# A nanobody against a VVA1548-family CRISPR-associated protein

A lone cysteine sits near the end of an alanine-rich helix in our target, a VVA1548-family CRISPR-associated protein from Pseudomonadota. That helix and the loops around it form the binding site. Every structure here is modelled, and each effect on binding is a computed judgement of the interface, not a measurement.

Target sequence: MTLWLVTRHAGALEWLARRGLQGGRIVPHLDPAWIQAGDRVVGTLPVQLVAAVCARGARYEHLSVMLPAELRGRELSADTLERHGARLEPYYAERIAAVRR

Starting nanobody: QVQLQESGGGLVQAGGSLRLSCAGSGRMSRIHLMAWFRQAPGKEREFVSSIYSSSGSTVYRDSVKGRFTIARDNAANAVYLQMNSLKPEDTAVYYCAAFDYLRNSLYWGQGTQVTVSS

Structure prediction before any mutation:
Amino acid sequence: MTLWLVTRHAGALEWLARRGLQGGRIVPHLDPAWIQAGDRVVGTLPVQLVAAVCARGARYEHLSVMLPAELRGRELSADTLERHGARLEPYYAERIAAVRR
Amino acid sequence: QVQLQESGGGLVQAGGSLRLSCAGSGRMSRIHLMAWFRQAPGKEREFVSSIYSSSGSTVYRDSVKGRFTIARDNAANAVYLQMNSLKPEDTAVYYCAAFDYLRNSLYWGQGTQVTVSS
């Protein structure tokens, strides 16, 4: 069972460490082929990657934060993330089967 | 709470076919995903294929795509793996798995041996 921290953002890593999520594998991008059953994935994945990691038996937790527009896209400190309500939210996602003709 | 029982493994020559079955019992209504994994001697268990219980969408490991087909029978609480064009590198113990993401529960079957001879 591997903990995957999908971010290169230092503030996010510090925020996660404050919550006891330190160590594990830190990657800037997740390849779903790396996932083993029972793995834990933490990050801000696009929905199709959330579905892909769930399809391989991993748990996904989203680092959720509501930022005003002027802060979006900036590297934020752990304190700034905390002040804006950063939290981990578990999600399960599945791709809906394609409609066949 | 969930029990899984695999069947259908065996010895087959390269190029042959096998169909694996996994019967589930217990609280199967809680299961979000059923999957097949395999483990060759001295290697880590690896993902083969999965199917979502609700949508029926499927995912395959690249090396088996086009050769293996996962299917489900929700009324029987079962999942199947049709394995065609088998290769010696497909030799492994194949495990059925079931996931309840709401309760963070992962269930495994006992495994069934698949051996592909050249």
């Amino acid at each position: 069972m591997t903990l995957w921290l999908v971010t290169r953002h230092a503030g996010a890593l510090e925020w996660l460490a404050r919550r006891g999520l330190q160590g594990g594998r830190i990657v800037p991008h997740l390849d779903p082929a790396w996932i083993q059953a029972g793995d834990r994935v933490v990050g801000t994945l696009p929905v199709q990657l959330v579905a892909a990691v769930c399809a391989r038996g991993a748990r996904y937790e989203h680092l959720s934060v509501m930022l005003p527009a002027e802060l979006r896209g900036r590297e934020l400190s752990a304190d700034t993330l905390e002040r804006h309500g950063a939290r981990l939210e578990p999600y399960y996602a599945e791709r809906i089967a394609a409609v066949r003709r | 709470q969930v029990q899984l029982q695999e069947s259908g493994g065996g010895l087959v020559q390269a190029g042959g076919s096998l169909r694996l079955s996994c019967a589930g019992s217990g609280r199967m209504s809680r299961i979000h995903l059923m999957a097949w994994f395999r483990q060759a001697p001295g290697k880590e268990r690896e993902f083969v294929s999965s199917i979502y219980s609700s949508s029926g969408s499927t995912v395959y490991r690249d090396s088996v795509k086009g050769r293996f087909t996962i299917a489900r029978d929700n009324a029987a609480n079962a999942v199947y793996l049709q394995m065609n064009s088998l290769k010696p590198e497909d030799t492994a113990v194949y495990y059925c798995a079931a996931f309840d993401y709401l309760r963070n529960s992962l269930y495994w079957g006992q495994g069934t041996q698949v051996t592909v001879s050249s």

Numbering runs sequentially along each chain, with no antibody scheme. The nanobody covers target Cys54, Ala55 and Tyr92, with CDR2 running alongside target Glu94 to Ala97, and CDR3 and the framework reaching target Ala37. Each variant is built on and compared with the template, the best design so far. Substituted residues always belong to the binder, and the residues they contact to the target.

## His32Val and Tyr101Leu

His32 in CDR1 rests on Tyr92 and hydrogen-bonds to it through its own backbone. Tyr101 in CDR3 lies against Cys54, Gly57 and Tyr92, bonding to the backbone of Cys54 and Gly57. Carrying both substitutions, the binder is predicted to interact far more weakly than the template. No reliable pose emerges; perhaps aliphatic side chains cannot replace the flat rings around Tyr92.

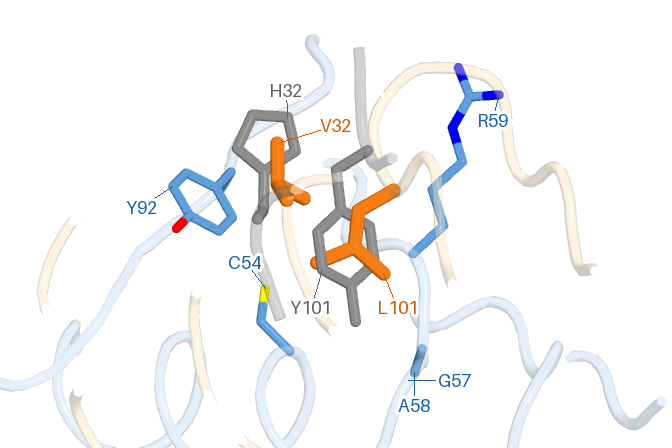
His32Val and Tyr101Leu near target Cys54, Gly57 and Tyr92, with old side chains gray, new ones orange and target residues blue. In every panel, a dashed line is a polar contact in that particular model; only those that persist from model to model count as bonds in the text.

## His32Asn and Tyr52Phe

His32 again changes, now with Tyr52 of CDR2, which contacts Ala55, Tyr92 and Glu94 and bonds to the backbone of Ala51, Ala55 and Ala93. This variant is a stronger predicted binder and becomes the template. Asn32 still touches Tyr92, without the hydrogen bond. Phe52 gives up the polar contacts but adds Cys54, suggesting that this patch suits a plain hydrophobic ring. Elsewhere, binder Tyr101 gains a bond to the Ala58 backbone, and binder Ser55 loses its backbone bond to Glu94. The credit cannot be divided between the substitutions.

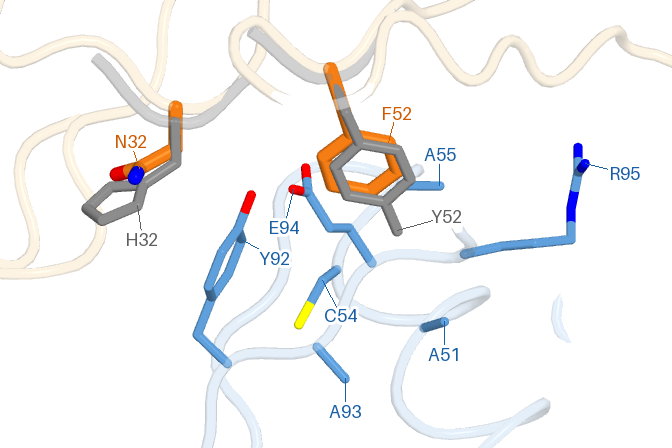
His32Asn and Tyr52Phe beside target Cys54, Ala55, Tyr92 and Glu94.

## Asn32Trp and Ser54Thr

Asn32 leans on Tyr92, while Ser54 in CDR2 only grazes Glu94. Predicted binding after these substitutions is much weaker, and the complex cannot be placed with confidence. Tryptophan may be too bulky beside Tyr92, though threonine could contribute.

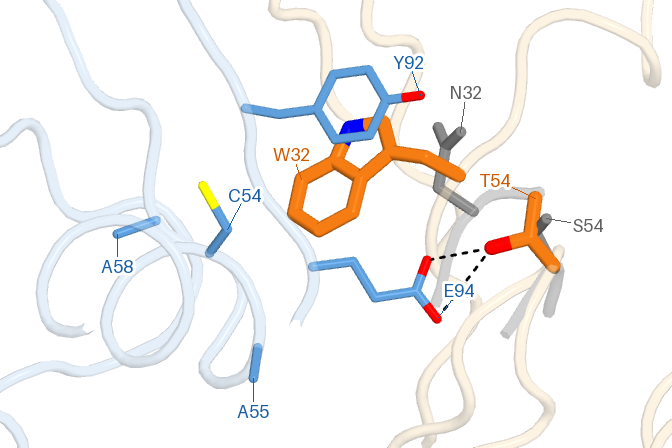
Asn32Trp and Ser54Thr near target Tyr92 and Glu94.

## Phe52Ile and Ser57Gly

Phe52 covers Cys54, Ala55, Tyr92 and Glu94. Ser57, also in CDR2, touches Arg95 and bonds to the backbone of Arg95 and Ala97. Here's what the pair does: it sharply lowers predicted affinity. There is no trustworthy pose, but branched isoleucine may fit the ring's space poorly, and glycine has no hydroxyl to offer.

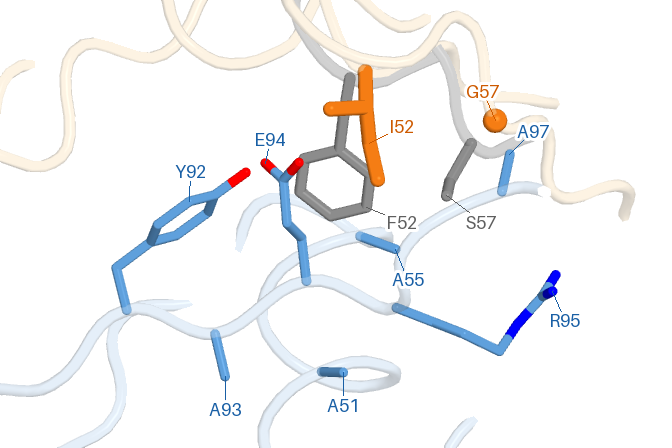
Phe52Ile and Ser57Gly with target Ala55, Tyr92, Arg95 and Ala97.

## Ser57Asn and Asn104Asp

Ser57 holds the backbone of Arg95 and Ala97, and Asn104 in CDR3 just reaches Arg59. Carrying both substitutions, the binder forms a stronger modelled interaction, and this becomes the template. Asp104 packs against Arg59 and makes a salt bridge, a plausible source of the gain, although it is not tested alone. Asn57 keeps only the Arg95 backbone bond. Binder Ser55 regains its backbone bond to Glu94 and loses its bond to Arg95.

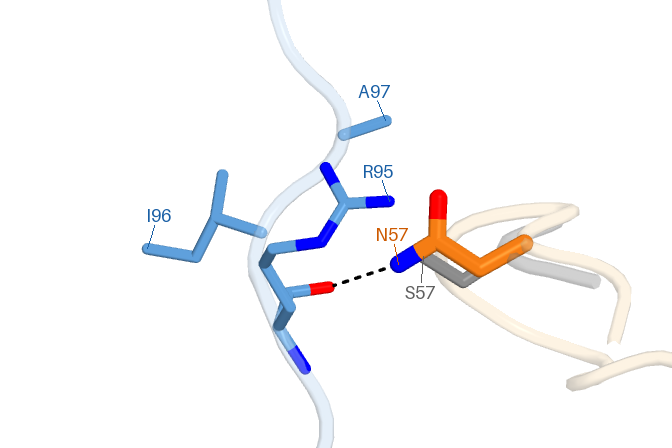
Ser57Asn beside target Arg95, Ile96 and Ala97.

## Phe52Asn and Asn57Gln

Phe52 sits over Cys54 and Ala55, and Asn57 bonds to the Arg95 backbone. This variant is a far weaker predicted binder, with no dependable pose. A small amide probably covers the nonpolar patch poorly, and glutamine may overreach the backbone.

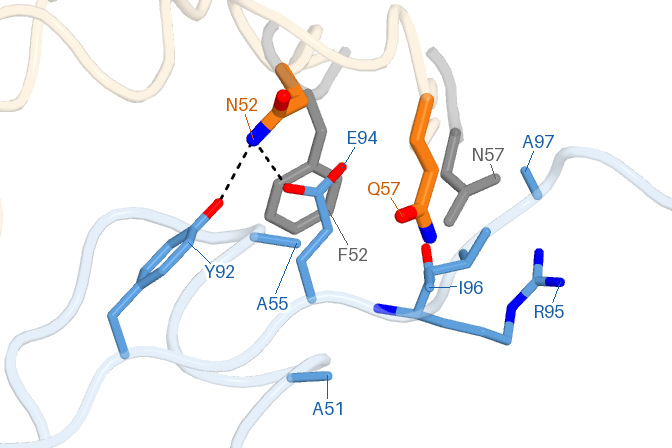
Phe52Asn and Asn57Gln near target Ala55, Tyr92 and Arg95.

## Phe52Leu and Phe99Tyr

Phe52 lies between Ala55 and Tyr92, while Phe99 in CDR3 contacts Ala37 and Gly57. Computed binding after these substitutions is much weaker, and the docking is uncertain. Hydrophobicity alone may not suffice at 52, or the added hydroxyl at 99 may lack room.

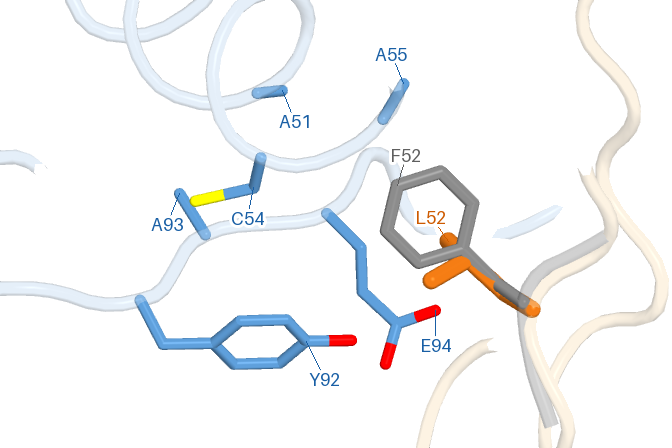
Phe52Leu, overlaid on the template's pose, with target Cys54, Ala55 and Tyr92.

## Phe52Arg and Tyr101Trp

Both rings contact Cys54 and Tyr92; Tyr101 also touches Gly57 and Ala58 and bonds to the backbone of Cys54 and Ala58. Together the substitutions greatly lower expected affinity, leaving no credible pose. A charge on the nonpolar patch and a larger ring nearby are both plausible causes.

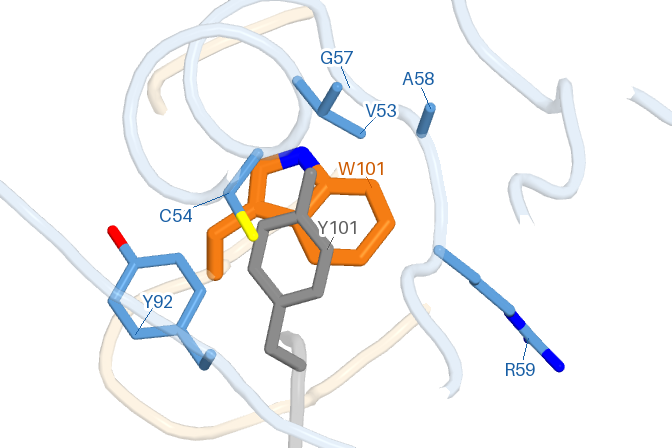
Tyr101Trp among target Cys54, Gly57, Ala58 and Tyr92.

## Asp104Glu and Leu106Phe

Asp104 pairs with Arg59, and Leu106 in CDR3 rests on Ala37. Carrying these substitutions, the binder is predicted to interact far more weakly, and no pose is convincing. The charge is retained, so I suspect the acid's extra length or the ring's bulk.

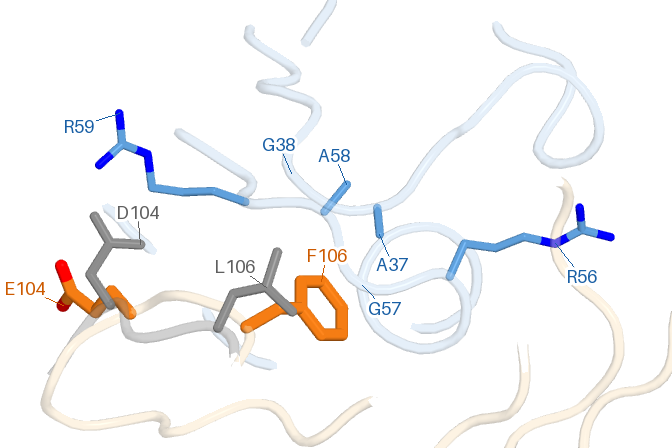
Asp104Glu and Leu106Phe, overlaid on the template's pose, near target Arg59 and Ala37.

## Phe52Tyr and Asp104Asn

Phe52, on Cys54 and Ala55, and Asp104, bridged to Arg59, both revert to their starting identities. The variant is a much weaker predicted binder. Tyr52 bonds to the Ala55 backbone but leaves Cys54, and Asn104 merely brushes Arg59. Binder Asn57 gains a bond to Glu94, but binder Asn32 leaves Tyr92, and the Ser55 backbone bond to Glu94 and Tyr101 bond to Ala58 disappear. The new polar contacts apparently do not repay the lost packing and salt bridge.

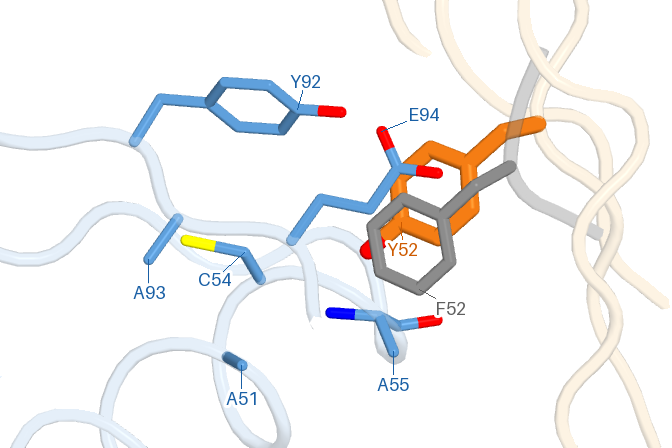
Phe52Tyr with target Cys54, Ala55, Tyr92 and Glu94.

## Asn32His and Phe52Pro

Asn32 and Phe52 both contact Tyr92, with Phe52 also spanning Cys54, Ala55 and Glu94. Modelled binding after these substitutions is far weaker. His32 keeps Tyr92, but Pro52 retains only Glu94, so uncovering the helix is the likelier problem. Binder Ser54 and Asn57 gain bonds to Glu94 and Arg95 respectively, while binder Tyr101 loses its Ala58 bond.

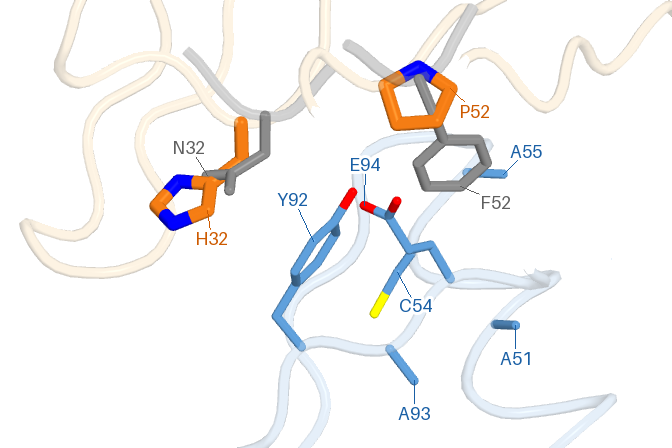
Asn32His and Phe52Pro near target Ala55, Tyr92 and Glu94.

## Asn32Pro and Asn57Asp

Asn32 touches Tyr92, and Asn57 bonds to the Arg95 backbone. Here's what these changes do: they cut predicted affinity steeply and leave the pose unresolved. Proline may distort CDR1, and aspartate, despite the nearby arginine, cannot donate a side-chain hydrogen bond to a backbone carbonyl.

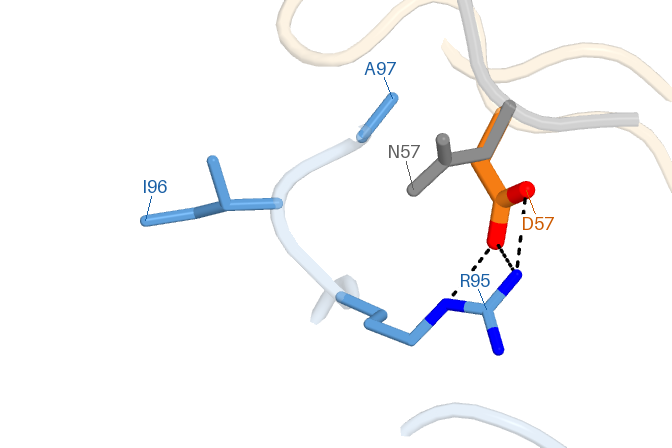
Asn57Asp beside target Arg95, Ile96 and Ala97.

## Ser55Lys and Tyr101Phe

Ser55 in CDR2 bonds to Glu94 through both side chain and backbone, and Tyr101 bonds to the backbone of Cys54 and Ala58. Carrying both substitutions, the binder forms a weaker predicted interaction. Lys55 hardly meets Glu94 and makes no salt bridge, though binder Ser54 picks up a bond there. Phe101 keeps only its packing on Cys54 and Tyr92. Both positions lose hydrogen bonds, so either could be responsible.

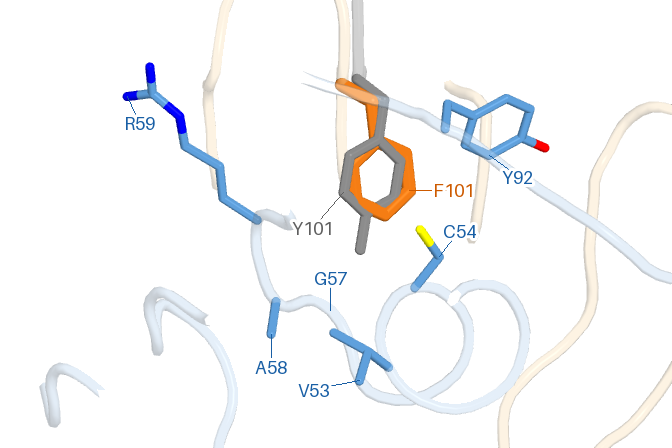
Tyr101Phe with target Cys54, Gly57, Ala58 and Tyr92.

## Phe99Leu and Asp104Pro

Phe99 lies against Ala37 and Gly57, and Asp104 pairs with Arg59. This variant is a far weaker computed binder, without a reliable pose. Proline removes the charge and constrains CDR3, while leaving position 99 to a smaller side chain may also cost packing.

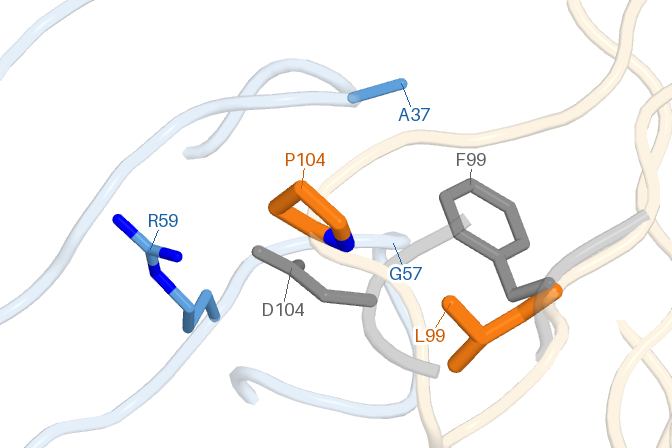
Phe99Leu and Asp104Pro near target Ala37, Gly57 and Arg59.

## Leu33Arg and Ser50Thr

Leu33 in CDR1 packs against Ala55, and Ser50 in CDR2 bonds to that residue's backbone. Predicted binding after these substitutions is much weaker, with no settled pose. The space around this alanine may accept neither a charge nor an extra methyl group.

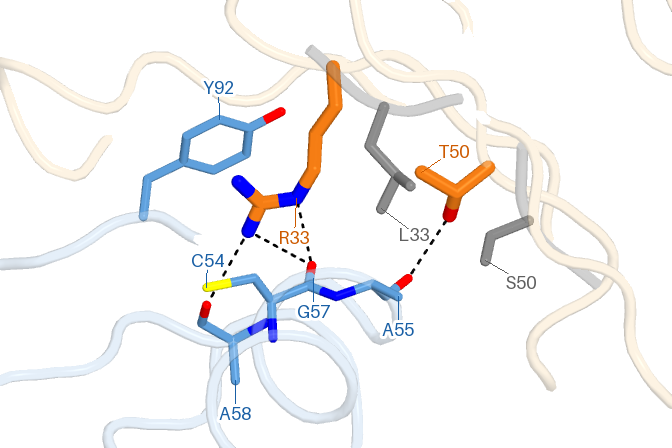
Leu33Arg and Ser50Thr around target Cys54 and Ala55.

## Leu33Glu and Ser55Arg

Leu33 touches Ala55, while Ser55 bonds to Glu94. The pair lowers expected affinity drastically, and the placement is unreliable. Both charges tried at 33 now accompany large losses, consistent with a nonpolar contact, though arginine at 55 may share the blame.

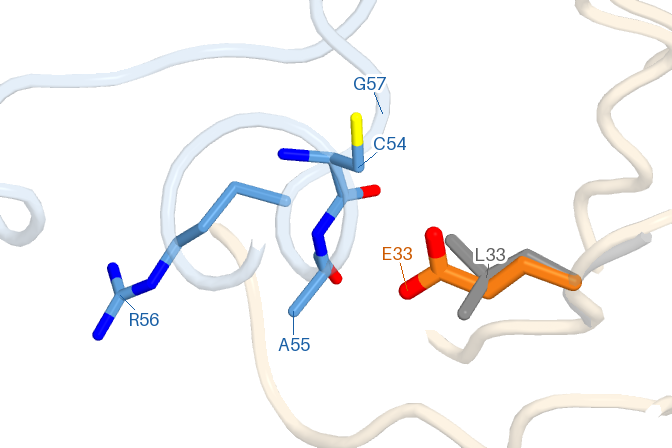
Leu33Glu, overlaid on the template's pose, near target Ala55 and Arg56.

## Ser55Gly and Phe99Trp

Ser55 holds Glu94, and Phe99 spans Ala37 and Gly57. Carrying these substitutions, the binder is modelled as interacting far more weakly. Gly55 only skims Glu94 and Ala97, and Trp99 keeps Gly57 but loses Ala37. Binder Ser54 bonds to Glu94 instead, apparently too little to compensate.

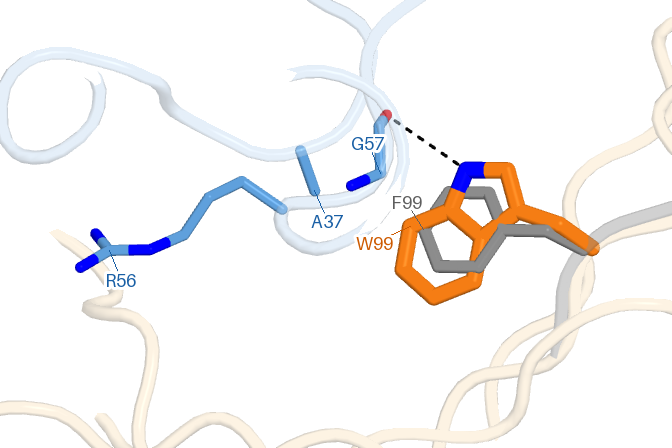
Phe99Trp with target Ala37, Arg56 and Gly57.

## Tyr101Phe and Leu106Gln

Tyr101 contacts Cys54, Gly57, Ala58 and Tyr92, with bonds to the target backbone, and Leu106 rests on Ala37. This variant is a stronger predicted binder and becomes the template. Phe101 packs on Cys54 and Tyr92, Gln106 lightly touches Ala37 and Gly38, and binder Asn57 gains a bond to Arg95. These contacts do not readily explain the gain. The hydroxyl at 101 does appear dispensable, which points to Ser55Lys as the likelier liability in the earlier pairing.

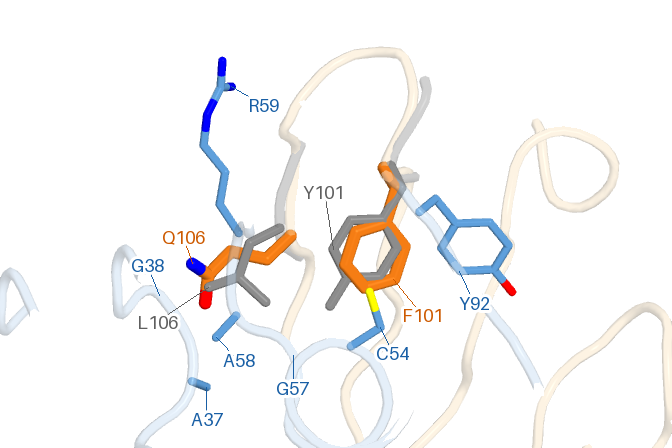
Tyr101Phe and Leu106Gln near target Ala37, Gly38, Cys54 and Tyr92.

## What this target wants

The best design carries His32Asn, Tyr52Phe, Ser57Asn, Tyr101Phe, Asn104Asp and Leu106Gln. It is predicted to bind far better than the starting nanobody, with a confidently modelled interface.

Final nanobody: QVQLQESGGGLVQAGGSLRLSCAGSGRMSRINLMAWFRQAPGKEREFVSSIFSSSGNTVYRDSVKGRFTIARDNAANAVYLQMNSLKPEDTAVYYCAAFDFLRDSQYWGQGTQVTVSS

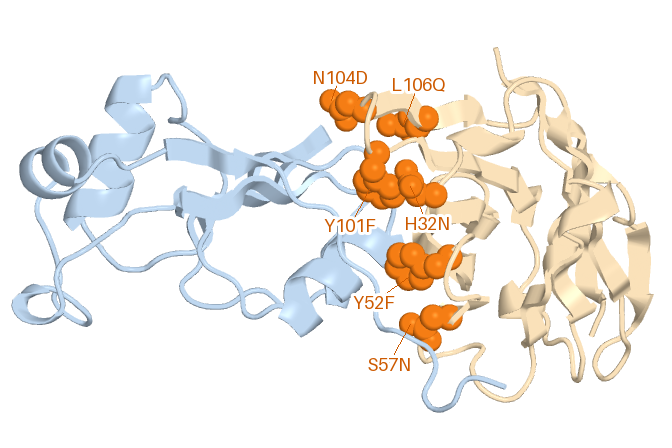
The final complex, with the target pale blue, the binder pale orange and side chains that differ from the start as orange spheres.

Because substitutions come in pairs, each preference is an inference. The predictions favor a hydrophobic centre: binder Phe52 and Phe101 against target Cys54 and Tyr92, Leu33 and Val59 on target Ala55, and Phe99 across target Ala37 and Gly57. The untouched framework adds Phe37 and Trp108 on target Ala37, and Phe47 on target Arg56.

Around that centre they favor short polar side chains: binder Ser50 for the target's Ala55 backbone, Ser55 for Glu94, Asn57 for Arg95, Asn32 beside Tyr92 and Asp104 opposite Arg59. Binder position 106 accepts glutamine.

They argue against non-aromatic residues at binder position 52, charges at 33, long basic side chains or glycine at 55, and departures from phenylalanine at 99. Tryptophan at 32, 99 or 101 and proline at 32, 52 or 104 appear only in variants with much weaker predicted binding.